User: The target is replication restart protein PriB: MTNRLELSGIICRTPLRKVSPSGIPHCQFVLEHRSVQEEAGFHRQAWCQMPVIISGHENQAITHSITVGSAVTVRGFISCHKAKNGLSKMVLHAEQIELIDSGD

The starting antibody Fv is: VH: QVQLVQSGAEVKKPGASVKVSCKASGYFNTVVIFHWVRQAPGQGLEWMGRIIFQFGKTKYAPRLQDRVTMTRDTSTSTVYMELSSLRSEDTAVYYCARLEYINGISYWYWGQGTTVTVSS VL: DVVMTQSPLSLPVTLGQPASISCKSSQSLLRGRGITVLNWFQQRPGQSPRRLIYEVSKRDSGVPDRFSGSGSGTDFTLKISRVEAEDVGVYYCMQQLGTRATFGQGTRLEIK

Computed backbone of the complex, before any changes:
Amino acid sequence: MTNRLELSGIICRTPLRKVSPSGIPHCQFVLEHRSVQEEAGFHRQAWCQMPVIISGHENQAITHSITVGSAVTVRGFISCHKAKNGLSKMVLHAEQIELIDSGD
Amino acid sequence: QVQLVQSGAEVKKPGASVKVSCKASGYFNTVVIFHWVRQAPGQGLEWMGRIIFQFGKTKYAPRLQDRVTMTRDTSTSTVYMELSSLRSEDTAVYYCARLEYINGISYWYWGQGTTVTVSS
Amino acid sequence: DVVMTQSPLSLPVTLGQPASISCKSSQSLLRGRGITVLNWFQQRPGQSPRRLIYEVSKRDSGVPDRFSGSGSGTDFTLKISRVEAEDVGVYYCMQQLGTRATFGQGTRLEIK
Repeated sequence: MTNRLELSGIICRTPLRKVSPSGIPHCQFVLEHRSVQEEAGFHRQAWCQMPVIISGHENQAITHSITVGSAVTVRGFISCHKAKNGLSKMVLHAEQIELIDSGD
Repeated sequence: QVQLVQSGAEVKKPGASVKVSCKASGYFNTVVIFHWVRQAPGQGLEWMGRIIFQFGKTKYAPRLQDRVTMTRDTSTSTVYMELSSLRSEDTAVYYCARLEYINGISYWYWGQGTTVTVSS
Repeated sequence: DVVMTQSPLSLPVTLGQPASISCKSSQSLLRGRGITVLNWFQQRPGQSPRRLIYEVSKRDSGVPDRFSGSGSGTDFTLKISRVEAEDVGVYYCMQQLGTRATFGQGTRLEIK
């Protein structure tokens, strides 16, 4: 069963680090995407702000190289979560982060 | 096949400005970074700066940051480099270069270059 | 800024013989994601530059396998196993550790 997303963009909110009750480290940020896509013979401006989470001890090293303004490609899977306000929030669970430009 | 086409050669007087364009074919569906690099006659390559195309975010070489401005037009897939207060030492070939990553593979393409001559 | 120093600046080579070009950086080029951001470019006479190697040792598409890159930290080498006539030109290393790139001075390769 396929659930693979690849998204590139710029980090637009400062990465936040947390540790879950089970002791698993997480890093959260928001990836802003802008592109032009072809749809039904027309060119469409595509824009989104995707919440990203990267989890696990083995995945934390890259999180020290990214900041607001970093250009990255994120690969992983998507899942929805209930936010505190009751609305569904889509999150990209990163399995790979590729740094394109540090932004610094 | 990616192609970058730069604007034609320019002759300028000292104190003027020059604006060089670099047009890419098609539209971009991934993050694309444009670099500008110049080469004075008989000299090496000098990095001038880069622009992240989709966001218009720039970074310039410290030596040039007071005189260089990079912009882009998303509707035409074109980047621009403008250099003001021209001096004779700004005589050079000005190159644009396009950097992108697709499936973890880096791609780097050069424009054909634009000759700018600054003479009194 | 990261200073890139190439040696030699002039490199006459006999056809069919190996050539080696050194590039040294003023600081480590290891990025926090564990890759080293060092590129090699070739500029043939009268032409735009062409990238040969990225990430120290990865050849661009269409680059002959006689070109190889190696090195780590601050010391890097471009090797040509057997120089051919079309290899005449100037070779540049370039770092992209941060957002600002810098080039080496260039190495002019000539057939003697």

Where do they meet?

Model: All structures and binding effects here are inferred by computation, not observed. With each chain numbered sequentially, VH CDR-H1 and CDR-H2 cover the target's strands around I10 and R34. CDR-H3, CDR-L1 and CDR-L3 gather around the target's last strand and tail, E98 to D104, where VH R50 forms a salt bridge with target D101.

User: VH G104 grazes target R75 and E98. Does G104->Q reduce the binder's affinity?

Model: No, predicted affinity stays about the same. Glutamine rests against both residues and hydrogen-bonds to target Q96, but these contacts bring no clear benefit. The start remains the parent sequence, the best design so far, on which each round builds.

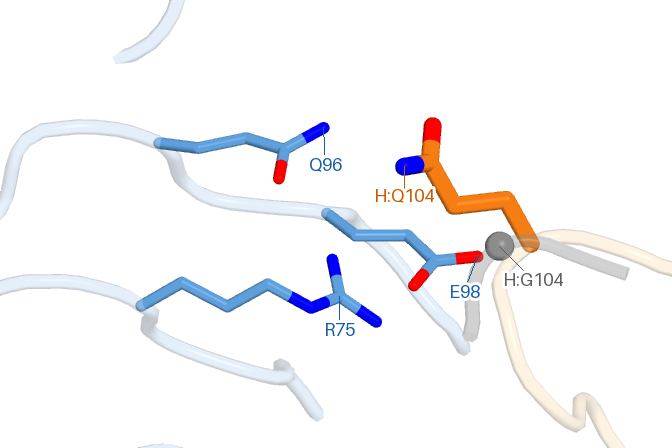
VH G104->Q beside target R75, Q96 and E98, with the old side chain gray, the new one orange and target residues blue. Only one of the repeated predictions is pictured each time, with dashes for its possible hydrogen bonds; the text follows the consensus of the predictions, so the two can differ.

User: VH K57, in CDR-H2, lies against target I10. K57->L: keep or toss, binding-wise?

Model: Keep; predicted binding improves, and L57 enters the parent sequence. Leucine also meets I10, whose hydrocarbon side chain probably prefers a nonpolar neighbour to a charged one. The gain comes despite VL R31 loosening its hold on target L99.

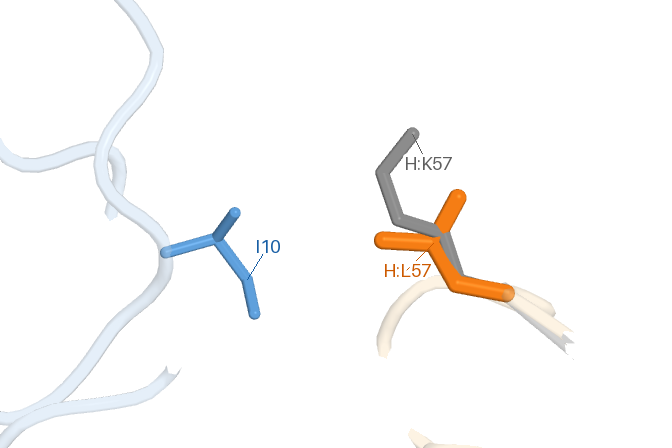
VH K57->L beside target I10.

User: VL R31, in CDR-L1, now only brushes target S65, L99 and S102. Would you expect R31->D to destabilise the complex?

Model: Yes, the complex is predicted to be less stable. Aspartate finds no lasting contact, perhaps because it is too short to reach.

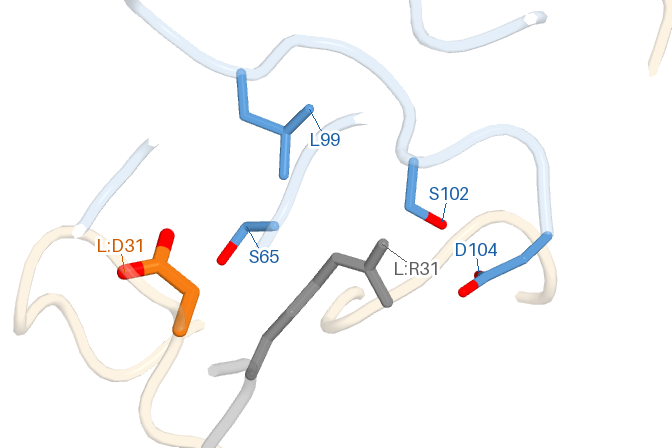
VL R31->D with target S65, L99, S102 and D104.

User: VH V31 touches target S8 and I100, and VH Y101 touches target E98 and I100. State how VH V31->I and Y101->R, plus R31->N at that lightly engaged VL position, alter the interaction.

Model: The modelled interaction is greatly diminished. VH I31 keeps valine's contacts, VH R101 only skims target E98 and D104, and VL N31 has no stable partner. This round alone cannot assign the blame.

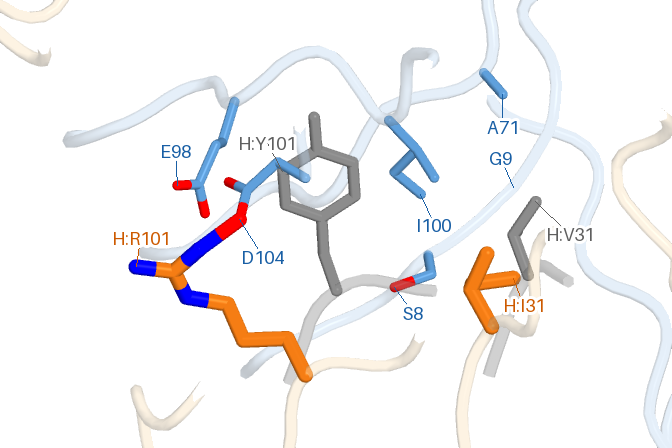
VH V31->I and Y101->R with target S8, E98, I100 and D104.

User: Can I order VH Y101->R alone, replacing the ring on target E98 and I100, without worrying about losing binding?

Model: Yes, binding is predicted to hold steady. Arginine forms a salt bridge with E98 and still leans on I100, plausibly an even trade for the ring. The parent sequence keeps tyrosine.

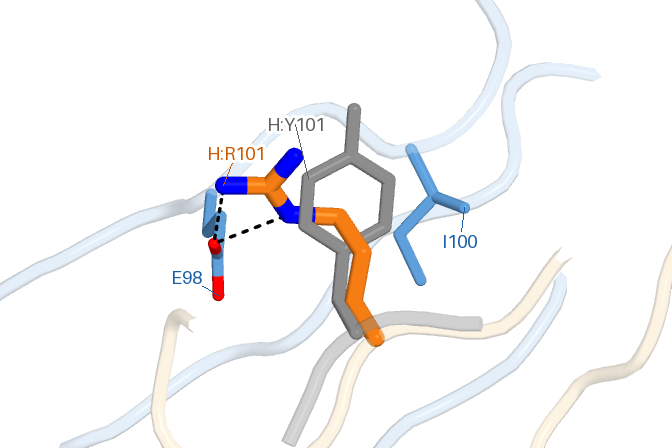
VH Y101->R beside target E98 and I100.

User: And VL R31->N alone, where arginine brushes target S65, L99 and S102: stronger or weaker than the parent sequence?

Model: Much weaker in the prediction, enough to account for the triple mutation's result. Like aspartate, asparagine makes no lasting contact, suggesting that arginine's reach matters. The contacts do not explain why it fares worse than aspartate.

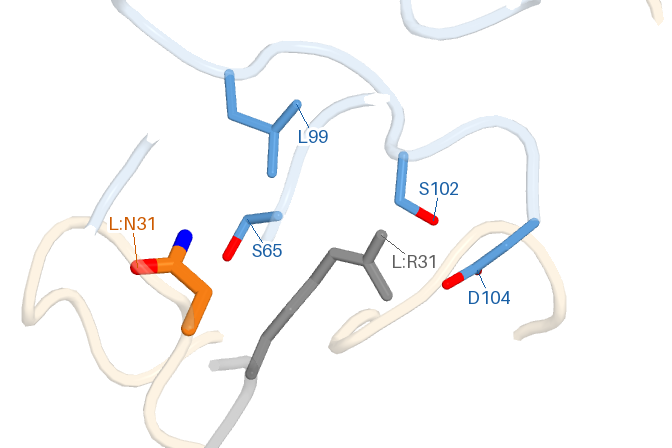
VL R31->N with target S65, L99, S102 and D104.

User: VH T30 grazes target S8, VH L57 rests on target I10, and VL R31 has those same light contacts. Does combining VH T30->L, VH L57->Y and VL R31->H reduce affinity?

Model: Yes, predicted affinity falls sharply. VL H31 hydrogen-bonds to target S65, but VH L30 still only grazes S8, VH Y57 hardly meets I10, and VL T99 loses its hydrogen bond to target D101. Either poorer I10 packing or the missing arginine could contribute.

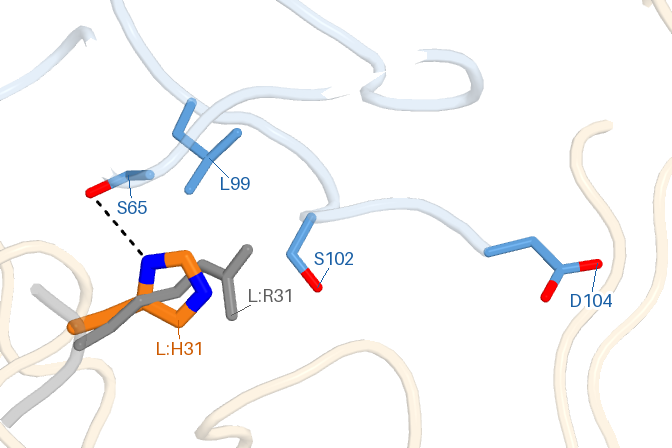
VL R31->H with target S65, L99, S102 and D104.

User: VL R33 skims target A61 and S65, and VL L97 skims target S102. VL R33->N and L97->V, with VH L57->V over target I10: keep or toss?

Model: Either; computed binding is about level, so the parent sequence stands. Both valines preserve the old contacts. VL N33 settles on target I62, VL R31 on target L99, and the VL G32 backbone bonds to target S65, without evident net gain.

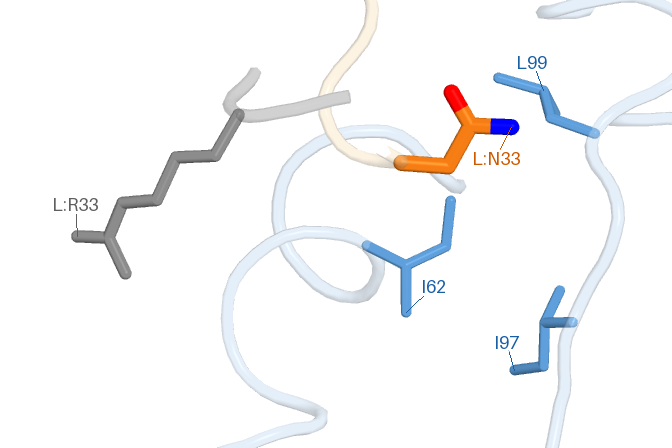
VL R33->N near target I62, I97 and L99, with the old binder overlaid on the new pose.

User: In CDR-L3, VL G98 brushes target S102 and D104, while VL T99 hydrogen-bonds to target D101 and S102 and touches G103 and D104. Would you expect VL G98->K and T99->A, with R33->P at the VL position skimming target A61 and S65, to destabilise the complex?

Model: No, the complex is predicted to be stabilised, and all three join the parent sequence. VL P33 sits on target I62, VL K98 stays peripheral, and VL A99 keeps the backbone bond to S102 and the G103 contact. VL R31 regains its bond to the target L99 backbone, and VL G32 bonds to target S65. Proline may steady CDR-L1, though no mutation is isolated.

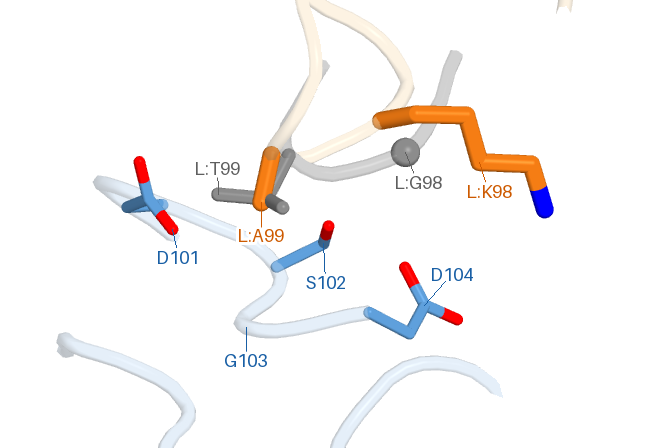
VL T99->A and G98->K along target D101 to D104.

User: State how VL A99->N, replacing that alanine against target S102 and G103, alters the interaction.

Model: The predicted interaction is greatly diminished. Asparagine adds a hydrogen bond to the G103 backbone, but backbone bonds from VL G32 to target S65 and VL L97 to target S102 disappear. Accommodating it may shift both loops.

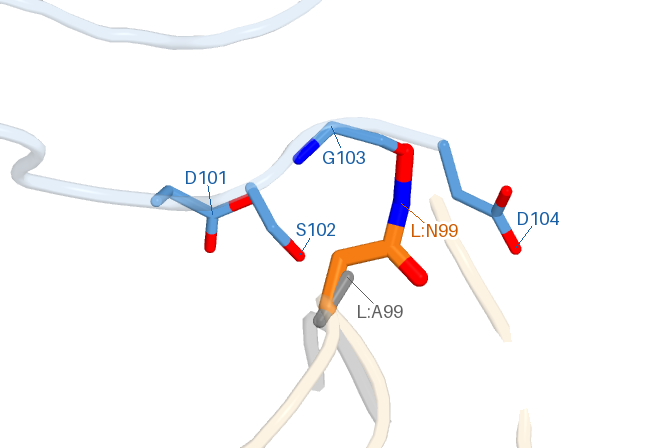
VL A99->N along target D101 to D104.

User: VH L99, in CDR-H3, has no consistent target contact. Can I order L99->Y without worrying about losing binding?

Model: Yes, binding is expected to improve, and this becomes the parent sequence. Tyrosine lies against target I100 and hydrogen-bonds to its backbone. VH Y101 now contacts target E98, and the backbones of VH N103 and G104 bond to that residue too. The longer, hydroxyl-tipped side chain probably anchors the loop along the strand.

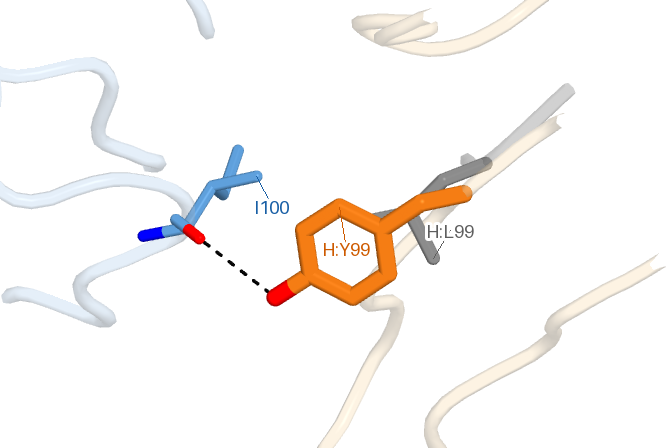
VH L99->Y beside target I100.

User: Besides its backbone bond to target E98, VH N103 hydrogen-bonds to target R75. Is N103->D a stronger or weaker binder than the parent sequence?

Model: Neither, it is predicted about on par and is not carried forward. The backbone bond survives, while the R75 bond goes and aspartate sits near the like charge of E98. The backbone may matter most here.

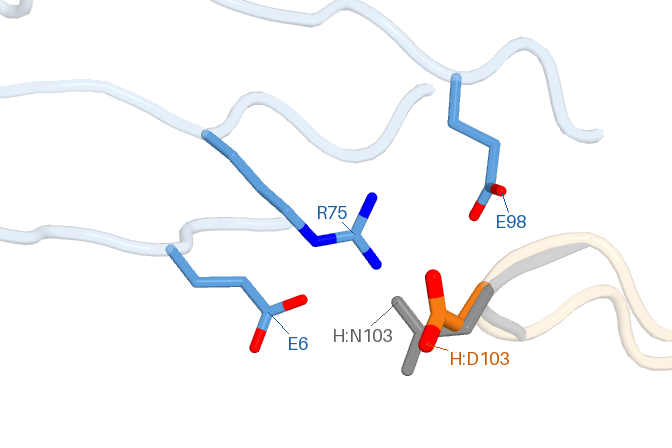
VH N103->D with target E6, R75 and E98.

User: VH G104 bonds through its backbone to target E98, as VL L97 and A99 do to target S102. Does VH G104->W with VL L97->S and A99->N reduce affinity?

Model: Yes, computed affinity drops. Tryptophan keeps the backbone bond and covers target Q96 and E98. Both S102 bonds vanish, VL N99 meets target D104 instead, and VL R31 loses its bond to target L99. A99->N is a plausible cause, having hurt on its own.

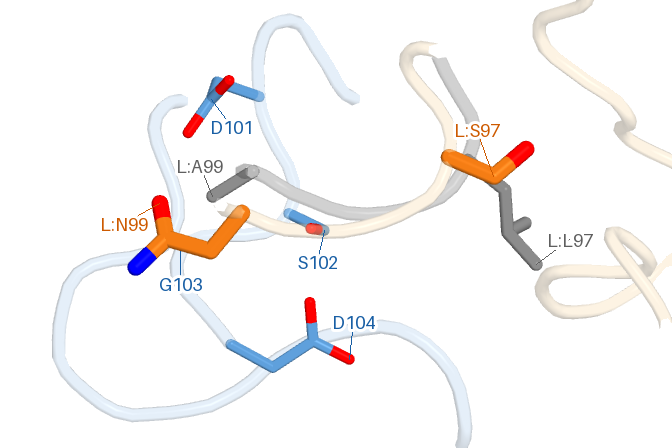
VL A99->N and L97->S along target D101 to D104.

User: VH L57 still rests on target I10. L57->M: keep or toss?

Model: Either; predicted binding is essentially unaffected, and leucine stays. Methionine covers I10 too, consistent with a site that accepts moderately sized nonpolar side chains.

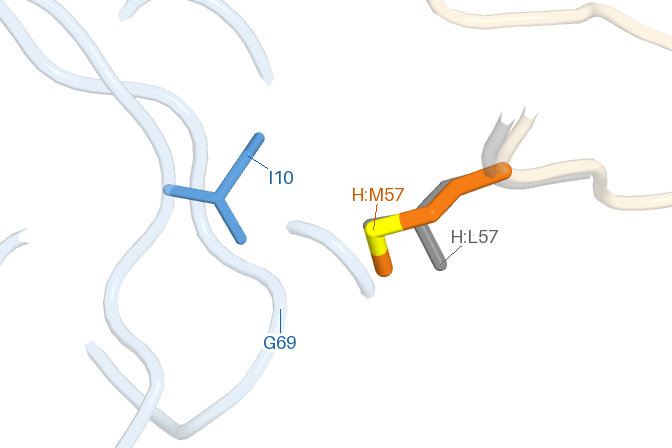
VH L57->M with target I10 and G69.

User: VH Y101 contacts target E98 and I100, VH N103 target R75 and E98, and VL A99 target S102 and G103. Would you expect Y101->F, N103->Q and A99->R together to destabilise the complex?

Model: Yes, destabilisation is predicted. The VH replacements keep their partners, though glutamine touches R75 without a hydrogen bond. VL R99 moves to target D104, and bonds from VL L97 to target S102 and VL R31 to target L99 are lost. Disturbing the tail may outweigh new contacts in CDR-H1, but the mutations are not separated.

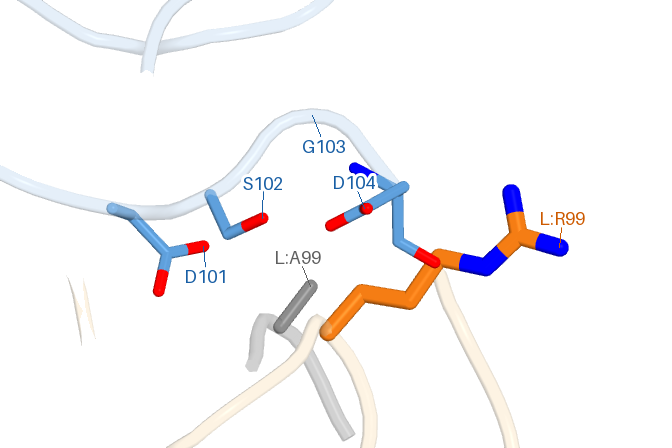
VL A99->R along target D101 to D104.

User: VL P33 touches target I62, VL K98 now meets target D104, and VL A99 holds target S102 and G103. State how P33->G, K98->G and A99->G together alter the interaction.

Model: The modelled interaction is diminished. VL G33 and G99 make only glancing contacts, and VL G98 bonds to S102 while VL L97 stops doing so. Extra flexibility may cost more than is gained from new contacts, including a salt bridge from VH K59 to target D104.

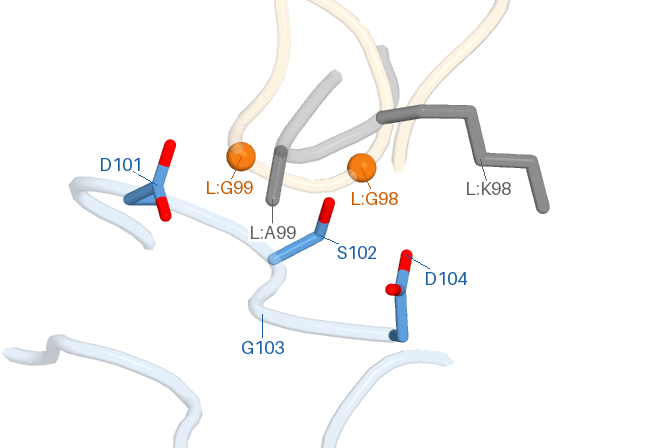
VL A99->G and K98->G along target D101 to D104.

User: VH Y27, in CDR-H1, leans on target H43. Can I order Y27->W without worrying about losing binding?

Model: Yes, predicted binding holds steady. Tryptophan reaches target V36 as well as H43, but either ring seems sufficient. The parent sequence is unchanged.

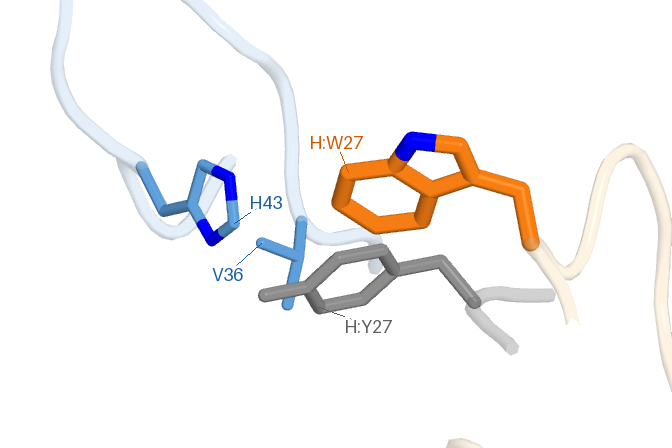
VH Y27->W beside target V36 and H43.

User: VH G104 has its backbone bond to target E98. Is G104->P stronger or weaker than the parent sequence?

Model: Weaker, by prediction. Proline loses target contact, VH N103 bonds to E98 by its side chain instead of its backbone, and VH Y99 releases target I100. Unlike glutamine or tryptophan, proline lacks a backbone NH, which probably unsettles the loop's pairing with the strand.

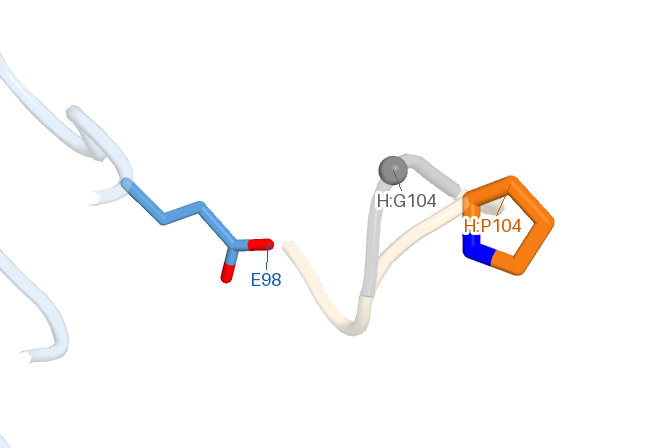
VH G104->P beside target E98.

User: Which design comes out best overall?

Model: The one carrying VH K57->L and L99->Y with VL R33->P, G98->K and T99->A. It is predicted to bind far better than the start, with a confidently modelled interface.

Its sequence is: VH: QVQLVQSGAEVKKPGASVKVSCKASGYFNTVVIFHWVRQAPGQGLEWMGRIIFQFGLTKYAPRLQDRVTMTRDTSTSTVYMELSSLRSEDTAVYYCARYEYINGISYWYWGQGTTVTVSS VL: DVVMTQSPLSLPVTLGQPASISCKSSQSLLRGPGITVLNWFQQRPGQSPRRLIYEVSKRDSGVPDRFSGSGSGTDFTLKISRVEAEDVGVYYCMQQLKARATFGQGTRLEIK

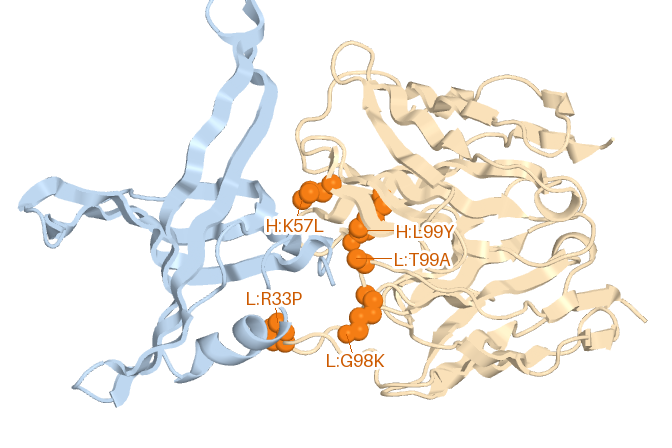
The whole final complex, with the target pale blue, the binder pale orange and side chains that differ from the start as orange spheres.

User: What does this target want from a binder?

Model: The predictions favor nonpolar cover for target I10, from VH I52, F55 and a medium-sized side chain at VH 57. Along target E98 to D101, they favor tyrosine at VH 99, a backbone free to hydrogen-bond at VH 103 and 104, and long-reaching arginine at VL 31, alongside the unvaried VH R50 salt bridge. VL P33, K98 and A99 are favored as a set, with the CDR-L3 backbone holding target S102.

VH 27, 101 and 103 tolerate the single replacements tried. The predictions argue against proline at VH 104, short polar residues at VL 31, asparagine at VL 99 and glycines at VL 33, 98 and 99 together. An added side-chain contact seldom appears to repay the loss of backbone hydrogen bonds.